# A helical minibinder against a Lachnospiraceae WXG100 protein

The starting design is an 85-residue minibinder whose two helices lie along the helices of its target, a WXG100 family type VII secretion target protein from Lachnospiraceae. All structures and binding outcomes here come from computation, and none is measured.

Target sequence: MGRTQIVWKYSNIELLLNIIENANSDIEELMSEIREQNRVLSESMSGSSKESFESSYLKLHSHMIKLRIELEDLVAKGRDAVRLTKEQDEKIAGKIGKRKG

Starting design: MFSEPLKKLLEEIKEVIERQKRSFMERMEEKDEEFDEAMEEARSSGDDDEEDEELIALAKRQFRRLARRAEAAFARILEKIEELL

This is the structural model for those sequences.
């Protein structure tokens, strides 16, 4: 596998990882909007309706935190795997080019 | 196209994203249904029921747009994975 194929191959996987990071950021922005909506609406509500609305927001927020952590771990794992595998491919490609002849 | 370790990585990413999309969208749907419960509660509680119902209905509509944006974010990830697999 040549240098150009290695660059193209791993650039596409890095692009995927960037897309995942961007999605994580998009979801965090959405949760911020949901938080504000919940705050405003909850203040005009009372009794069991208010408690239910606040509880459902807390569940959604808790789930978003778990999602963020899992996606961050996935990206970190992916970047590390790409780095190690790319270094091996480049080492093999370099050995082929380094023949003494 | 990709080595076995990289294919396994992509498949692992796909599984995580599909699971998280399902779980997150399920939570969003549960919250969406609670808007309906809140509107019913507002209707039964007194003098401001029409104004409260309209406020909650507007918030539900906005929330559904946010849910669709989240679904689209997951879809972009899955689409890219399928391109690489």
């Amino acid at each position: 596998m040549g240098r150009t194929q290695i660059v193209w191959k791993y650039s596409n996987i890095e692009l995927l990882l960037n897309i995942i990071e961007n999605a994580n950021s998009d979801i965090e922005e959405l949760m911020s909007e949901i938080r504000e909506q919940n705050r405003v609406l909850s203040e005009s509500m009372s009794g069991s309706s208010k408690e239910s609305f606040e509880s459902s927001y807390l569940k959604l927020h808790s789930h978003m935190i778990k999602l963020r952590i899992e996606l961050e771990d996935l990206v970190a794992k992916g970047r590390d795997a790409v780095r190690l595998t790319k270094e091996q491919d480049e080492k093999i490609a370099g050995k082929i080019g380094k023949r003494k002849g | 196209m990709f080595s076995e370790p990289l294919k396994k990585l992509l498949e692992e990413i796909k599984e995580v994203i599909e699971r998280q999309k399902r779980s997150f969208m399920e939570r969003m749907e549960e919250k969406d249904e609670e808007f309906d419960e809140a509107m019913e509660e507002a209707r039964s509680s007194g003098d401001d029921d029409e104004e409260d119902e309209e406020l909650i209905a507007l918030a539900k509509r906005q929330f559904r747009r946010l849910a669709r944006r989240a679904e689209a974010a997951f879809a972009r990830i899955l689409e890219k994975i399928e391109e690489l697999l």

Residues belong to the binder unless marked as the target's. In the middle of the interface, Phe24, Phe63, Leu66 and Phe74 cover a hydrophobic strip that includes target Ile27, Leu30, Ile34, Leu60 and Leu67. At its edges, Arg19 and Arg69 form salt bridges with target Glu70 and Glu33. The binder's termini sit near target Ile13 and Leu16, and its far end reaches target Phe53.

Each mutant is built on and compared with the template, the best design up to that point.

## p.Phe2Leu/p.Ala59Lys

These swaps presumably make the binder inferior to the template. In the N-terminal loop, Leu2 keeps the contact with target Lys9 but loses target Ile13. In helix 2, Lys59 repeats alanine's contacts with target Gln37 and Leu41, adding a charge without a new partner. The starting design remains the template.

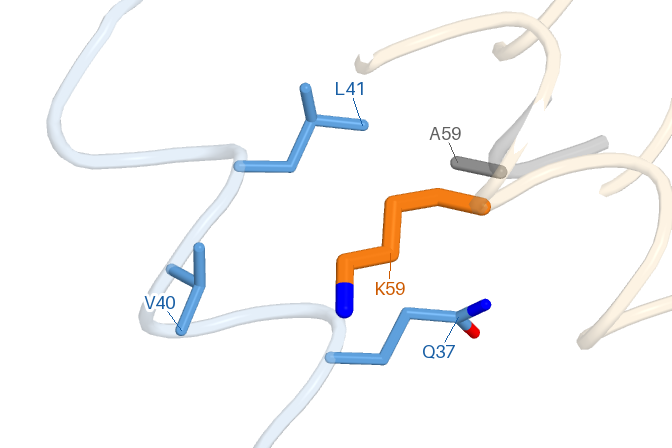
The p.Ala59Lys site beside target Gln37, Val40 and Leu41, with the old side chain gray, the new one orange and target residues blue. Dashes in these pictures mark polar contacts in a single prediction; the text follows the consensus of the predictions, so the two can differ.

## p.Leu66Phe/p.Ile77Val

Once these helix 2 swaps are in the sequence, predicted affinity is higher. Phe66 retains leucine's contacts with target Leu30, Glu33 and Ile34 and extends to target Gln37. The smaller Val77 stays on target Ile20 and trades target Ala23 for Ile19. The ring may cover the hydrophobic strip more fully, though neither swap is tested alone. Both enter the template.

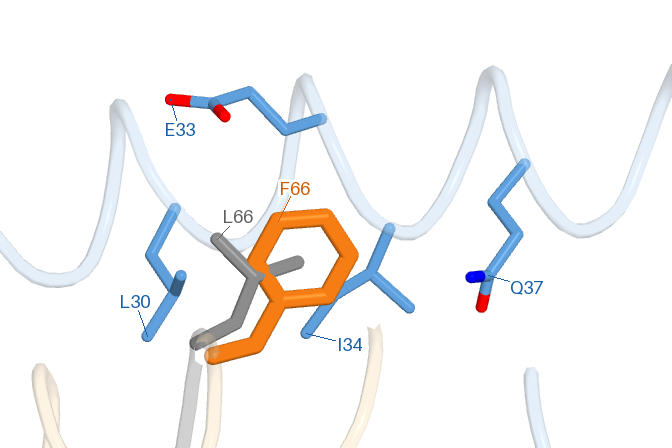
The p.Leu66Phe site with target Leu30, Glu33, Ile34 and Gln37.

## p.Met1His/p.Lys31Phe/p.Ala38Ile

The modelled effect of this trio is to weaken binding greatly. In helix 1, Lys31 hydrogen-bonds to target Asn38, Ser56 and the Phe53 backbone. Phe31 rests against target Ser56 and Leu60 but cannot make those bonds, a plausible cost. His1 gains a backbone hydrogen bond to target Lys9, and Ile38 adds target Ser52 to its Phe53 contact. The template stays.

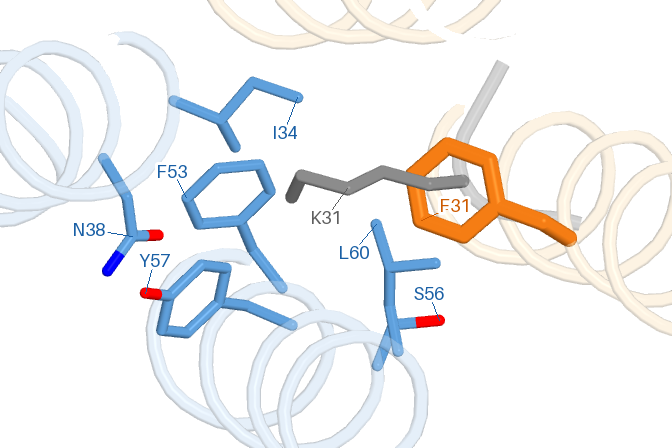
The p.Lys31Phe site among target Asn38, Phe53, Ser56, Tyr57 and Leu60.

## p.Glu12Tyr/p.Gln20Asn

With these helix 1 swaps, the binder appears in the model to bind about as tightly. Asn20, a shorter amide, preserves glutamine's contact with target Leu67 and hydrogen bond to target Glu70. Tyr12 reaches target Leu74 where glutamate has no steady partner, without evident net benefit. Neither is carried forward.

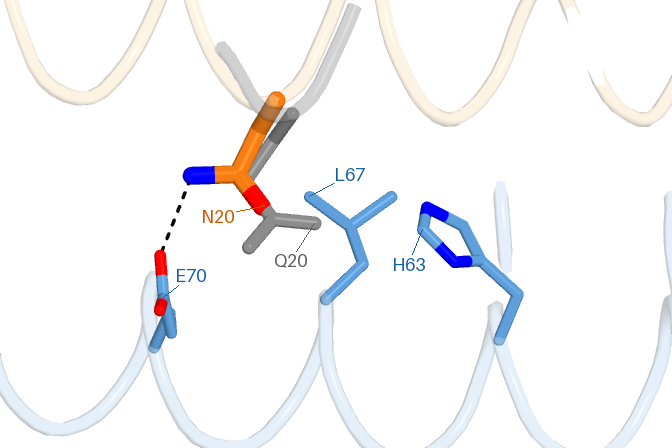
The p.Gln20Asn site with target His63, Leu67 and Glu70.

## p.Phe24Tyr/p.Phe66Ala

This pair presumably leaves the binder far inferior, and the model cannot place it reliably. In the template, Phe24 nestles among target Ile27, Met31, Leu60, His63, Met64 and Leu67, a mostly oily pocket that may suit a hydroxyl poorly. Alanine at 66 removes the ring over target Leu30 and Ile34. The mutant is dropped.

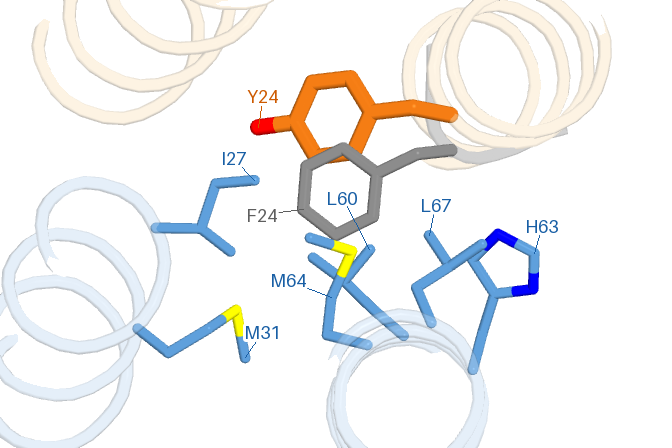
The p.Phe24Tyr site surrounded by target Ile27, Met31, Leu60, His63, Met64 and Leu67.

## p.Ala38Ser/p.Ala70Gln/p.Arg76Lys

Once these swaps are made, expected affinity is much lower, with no dependable docking. Serine puts a polar group where Ala38 meets target Phe53. Ala70 only grazes target Leu30, but glutamine may be too long and polar to face that strip. Arg76 has just a faint contact with target Ile19, and lysine keeps its charge. None is kept.

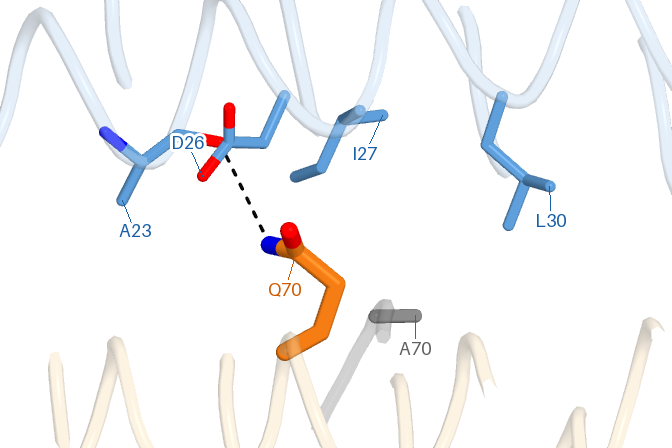
The p.Ala70Gln site near target Ala23, Asp26, Ile27 and Leu30.

## p.Leu6Gln/p.Ala38Leu/p.Ile81Met

These swaps are predicted to weaken binding sharply. Early in helix 1, Leu6 lies against target Lys9, Tyr10, Ile13 and Thr85. Polar Gln6 loses the last two, perhaps loosening this end. Leu38 adds target Ser52 to its Phe53 contact, and Met81 stays on target Leu16. The template is unchanged.

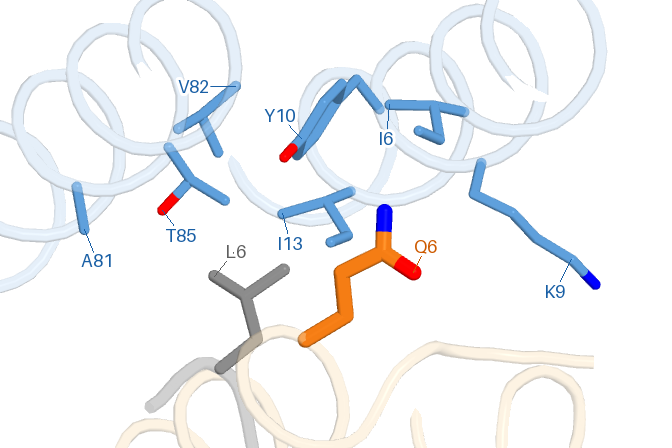
The p.Leu6Gln site with target Lys9, Tyr10, Ile13 and Thr85.

## p.Phe2Glu/p.Ser23Asn

With this pair, the binder is expected to bind far less tightly, and its position is uncertain. Glutamate replaces the ring lying along target Lys9, and any attraction between their charges seems insufficient. In helix 1, Ser23 hydrogen-bonds to target His63, a geometry the larger asparagine might not reproduce. Both are discarded.

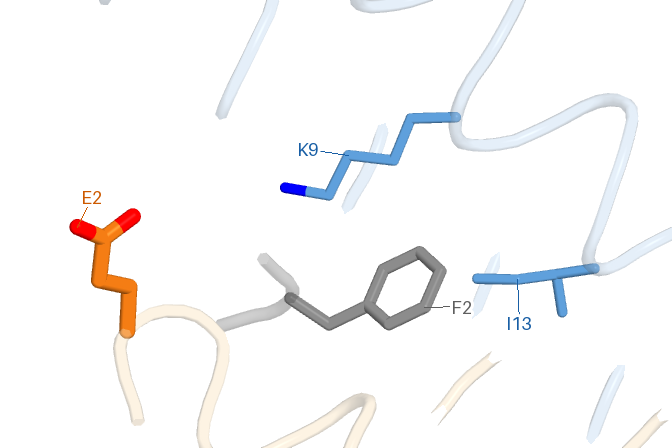
The p.Phe2Glu site with target Lys9 and Ile13, with the mutant laid onto the template's pose.

## p.Phe2Leu/p.Leu10Ala

These swaps presumably make a much poorer binder, for which no trustworthy complex emerges. In the template, Phe2 touches target Lys9 and Leu10 merely brushes target Leu16. Such light contacts explain little, although losing hydrophobic bulk could unsettle the start of helix 1. The template stands.

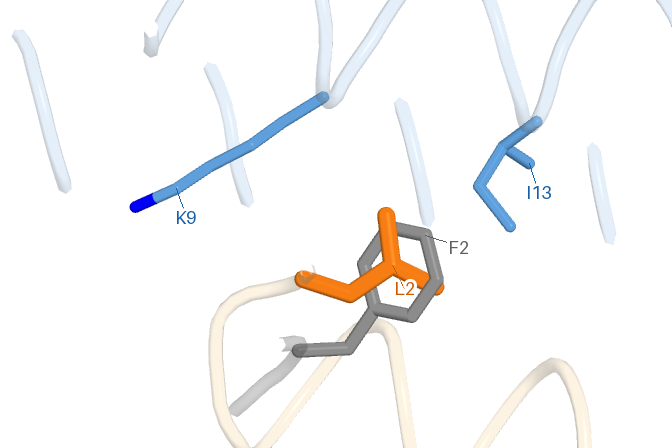
The p.Phe2Leu site beside target Lys9 and Ile13.

## p.Leu9Asn/p.Ile56Val/p.Phe63Tyr

Once these three are in place, computed affinity is far lower. In helix 2, Tyr63 keeps the contacts with target Ile34 and Leu60 and adds a hydrogen bond to target Asn38. Position 9 remains marginal near target Gly78, and Val56 loses a faint touch on target Leu41. Elsewhere, Phe24 leaves target Ile27 and Met28 leaves target Ile34, so the new bond may come with poorer central packing. The mutant is set aside.

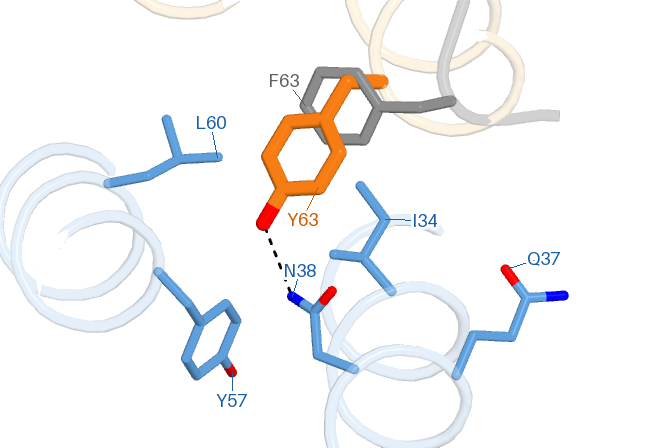
The p.Phe63Tyr site with target Ile34, Gln37, Asn38, Tyr57 and Leu60.

## p.Gln20Val/p.Leu55Tyr

The predicted effect is to weaken binding severely, leaving the arrangement unresolved. Valine cannot supply the hydrogen bond to target Glu70 that both glutamine and asparagine make. In helix 2, tyrosine may be too bulky where Leu55 meets target Leu41. Either could be responsible, and neither is retained.

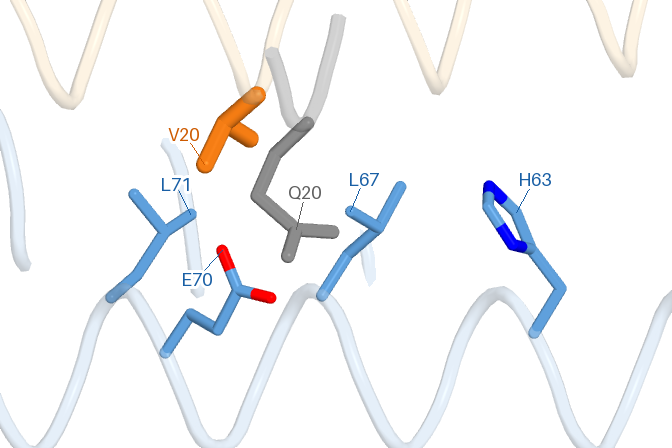
The p.Gln20Val site with target His63, Leu67, Glu70 and Leu71.

## p.Phe66Leu/p.Leu84Ala

With these swaps, the binder is predicted to hold far less tightly and has no reliable placement. Position 66 returns to leucine, which in the starting design does not reach target Gln37. Near the C-terminus, alanine removes most of the side chain touching target Asn12 and Leu16. Since the starting design docks with Leu66, that reversion alone seems an incomplete explanation. The template stays.

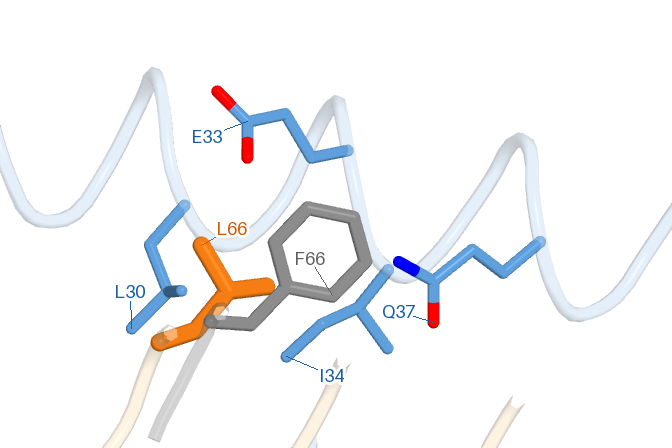
The p.Phe66Leu site with target Leu30, Glu33, Ile34 and Gln37.

## p.Lys31Phe/p.Lys80Arg

This pair presumably renders the binder far inferior. Phe31 touches target Ser56, Tyr57 and Leu60 but again forfeits lysine's hydrogen bonds. Late in helix 2, Arg80 keeps target Leu16 and Ile19 while losing target Leu15 and the hydrogen bond to target Asn12. Both Phe31 mutants fare badly, suggesting that this position needs a polar tip. Neither swap is adopted.

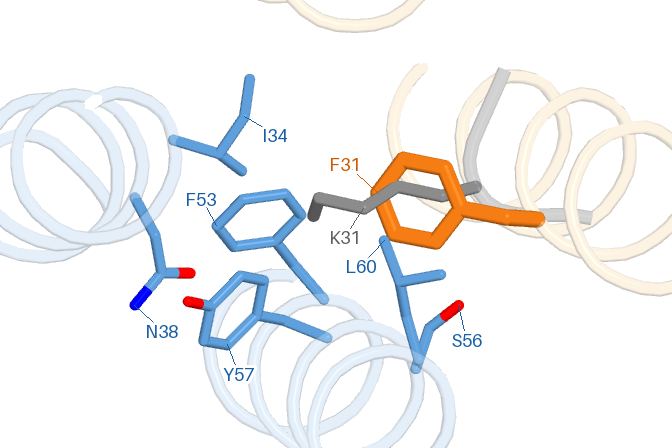
The p.Lys31Phe site with target Asn38, Phe53, Ser56, Tyr57 and Leu60.

## p.Arg69Lys/p.Glu82Asp

Once these helix 2 swaps are introduced, predicted affinity is much lower. Lys69 still touches target Leu30 but loses the salt bridge to target Glu33, perhaps because it lacks arginine's reach and broad charged head. Position 82 has no steady target contact in either form, though aspartate generally favors helices less. The template is retained.

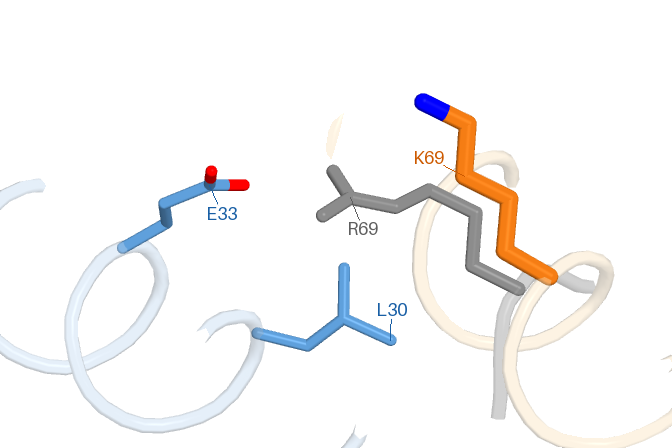
The p.Arg69Lys site beside target Leu30 and Glu33.

## p.Arg19Met/p.Phe74Met

In the model, these swaps weaken binding greatly and leave no credible docking. Methionine at 19 cannot form arginine's salt bridge with target Glu70. At 74, it replaces a rigid ring spanning target Ile27 and Leu67 with a flexible chain that may fill the space less well. Both are dropped.

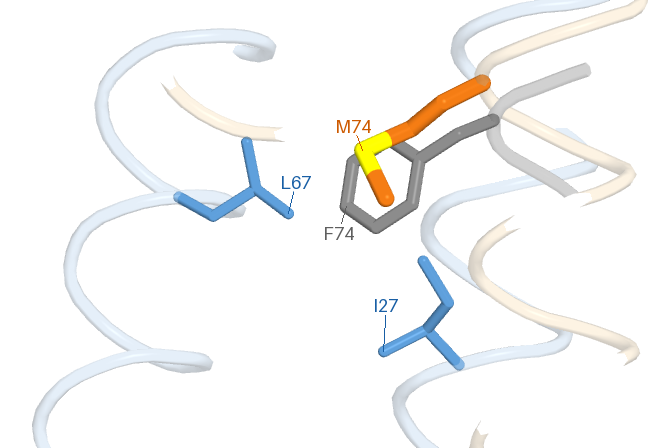
The p.Phe74Met site with target Ile27 and Leu67.

## p.Ala38Ile/p.Leu58Arg/p.Ala73Lys

With this trio, the binder is predicted to bind more tightly. Ile38 extends from target Phe53 to target Ser49 and Ser52. In helix 2, Arg58 meets target Leu41 where leucine has no steady contact. Lys73 exchanges alanine's contact with target Ala23 for target Ile27 and a salt bridge to target Asp26.

The fit shifts, and the bonds from Arg19 to target Glu70 and from Ser23 to target His63 disappear. Ile38 also occurs in an earlier, much poorer mutant, so it guarantees nothing by itself. All three swaps enter the template.

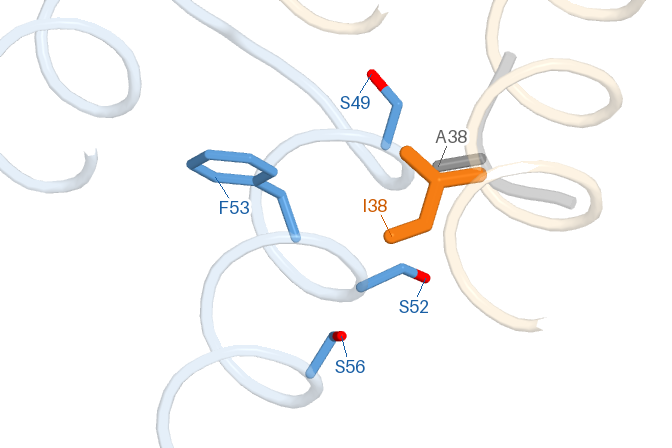
The p.Ala38Ile site with target Ser49, Ser52, Phe53 and Ser56, with the previous binder laid onto the new pose.

## p.Phe24Ser/p.Ala59Val

These swaps presumably make the binder inferior to the updated template. Ser24 trades the ring's contact with target Met64 for a hydrogen bond to target His63, probably a poor exchange on a hydrophobic surface. Val59 touches target Gln37 and Leu41 in place of target Phe53. Arg19 regains its salt bridge without rescuing the mutant, which is not kept.

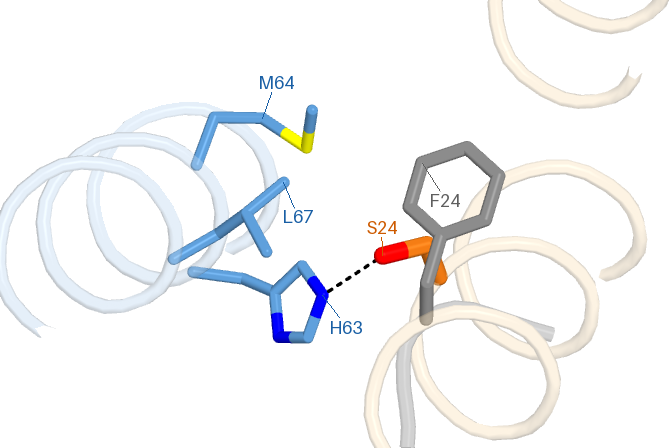
The p.Phe24Ser site with target His63, Met64 and Leu67.

## The resulting design

The best design carries p.Ala38Ile/p.Leu58Arg/p.Leu66Phe/p.Ala73Lys/p.Ile77Val. It is predicted to bind far better than the starting design, and its interface is modelled with confidence.

Final sequence: MFSEPLKKLLEEIKEVIERQKRSFMERMEEKDEEFDEIMEEARSSGDDDEEDEELIARAKRQFRRFARRAEAKFARVLEKIEELL

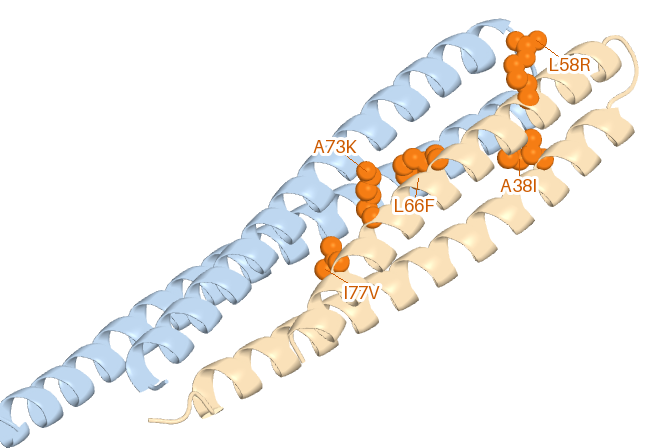
The whole final complex, with the target pale blue, the binder pale orange and side chains that differ from the start as orange spheres.

## What the target wants

The predictions favor an aromatic center, with Phe24 on target Met64, Phe74 on target Ile27 and Leu67, and Phe66 across target Leu30, Met31, Ile34, Leu60 and Met64. They also favor hydrophobic cover at both ends. Leu6, Val77, Ile81 and Leu84 serve the region around target Ile13, Leu16 and Ile20, while Phe35, Ile38 and a small Ala59 gather around target Phe53.

Along the edges, the favored side chains are long and polar. Arg69 and Lys73 pair with target Glu33 and Asp26, Lys31 hydrogen-bonds to target Ser56, and Arg58 lies against target Leu41. An amide suits position 20, near target Glu70.

The predictions argue against shrinking or hydroxylating the central rings, making Leu6 polar, placing a ring at 31, or assuming that lysine and arginine are interchangeable. Because every mutant combines swaps, these preferences for individual positions remain inferences.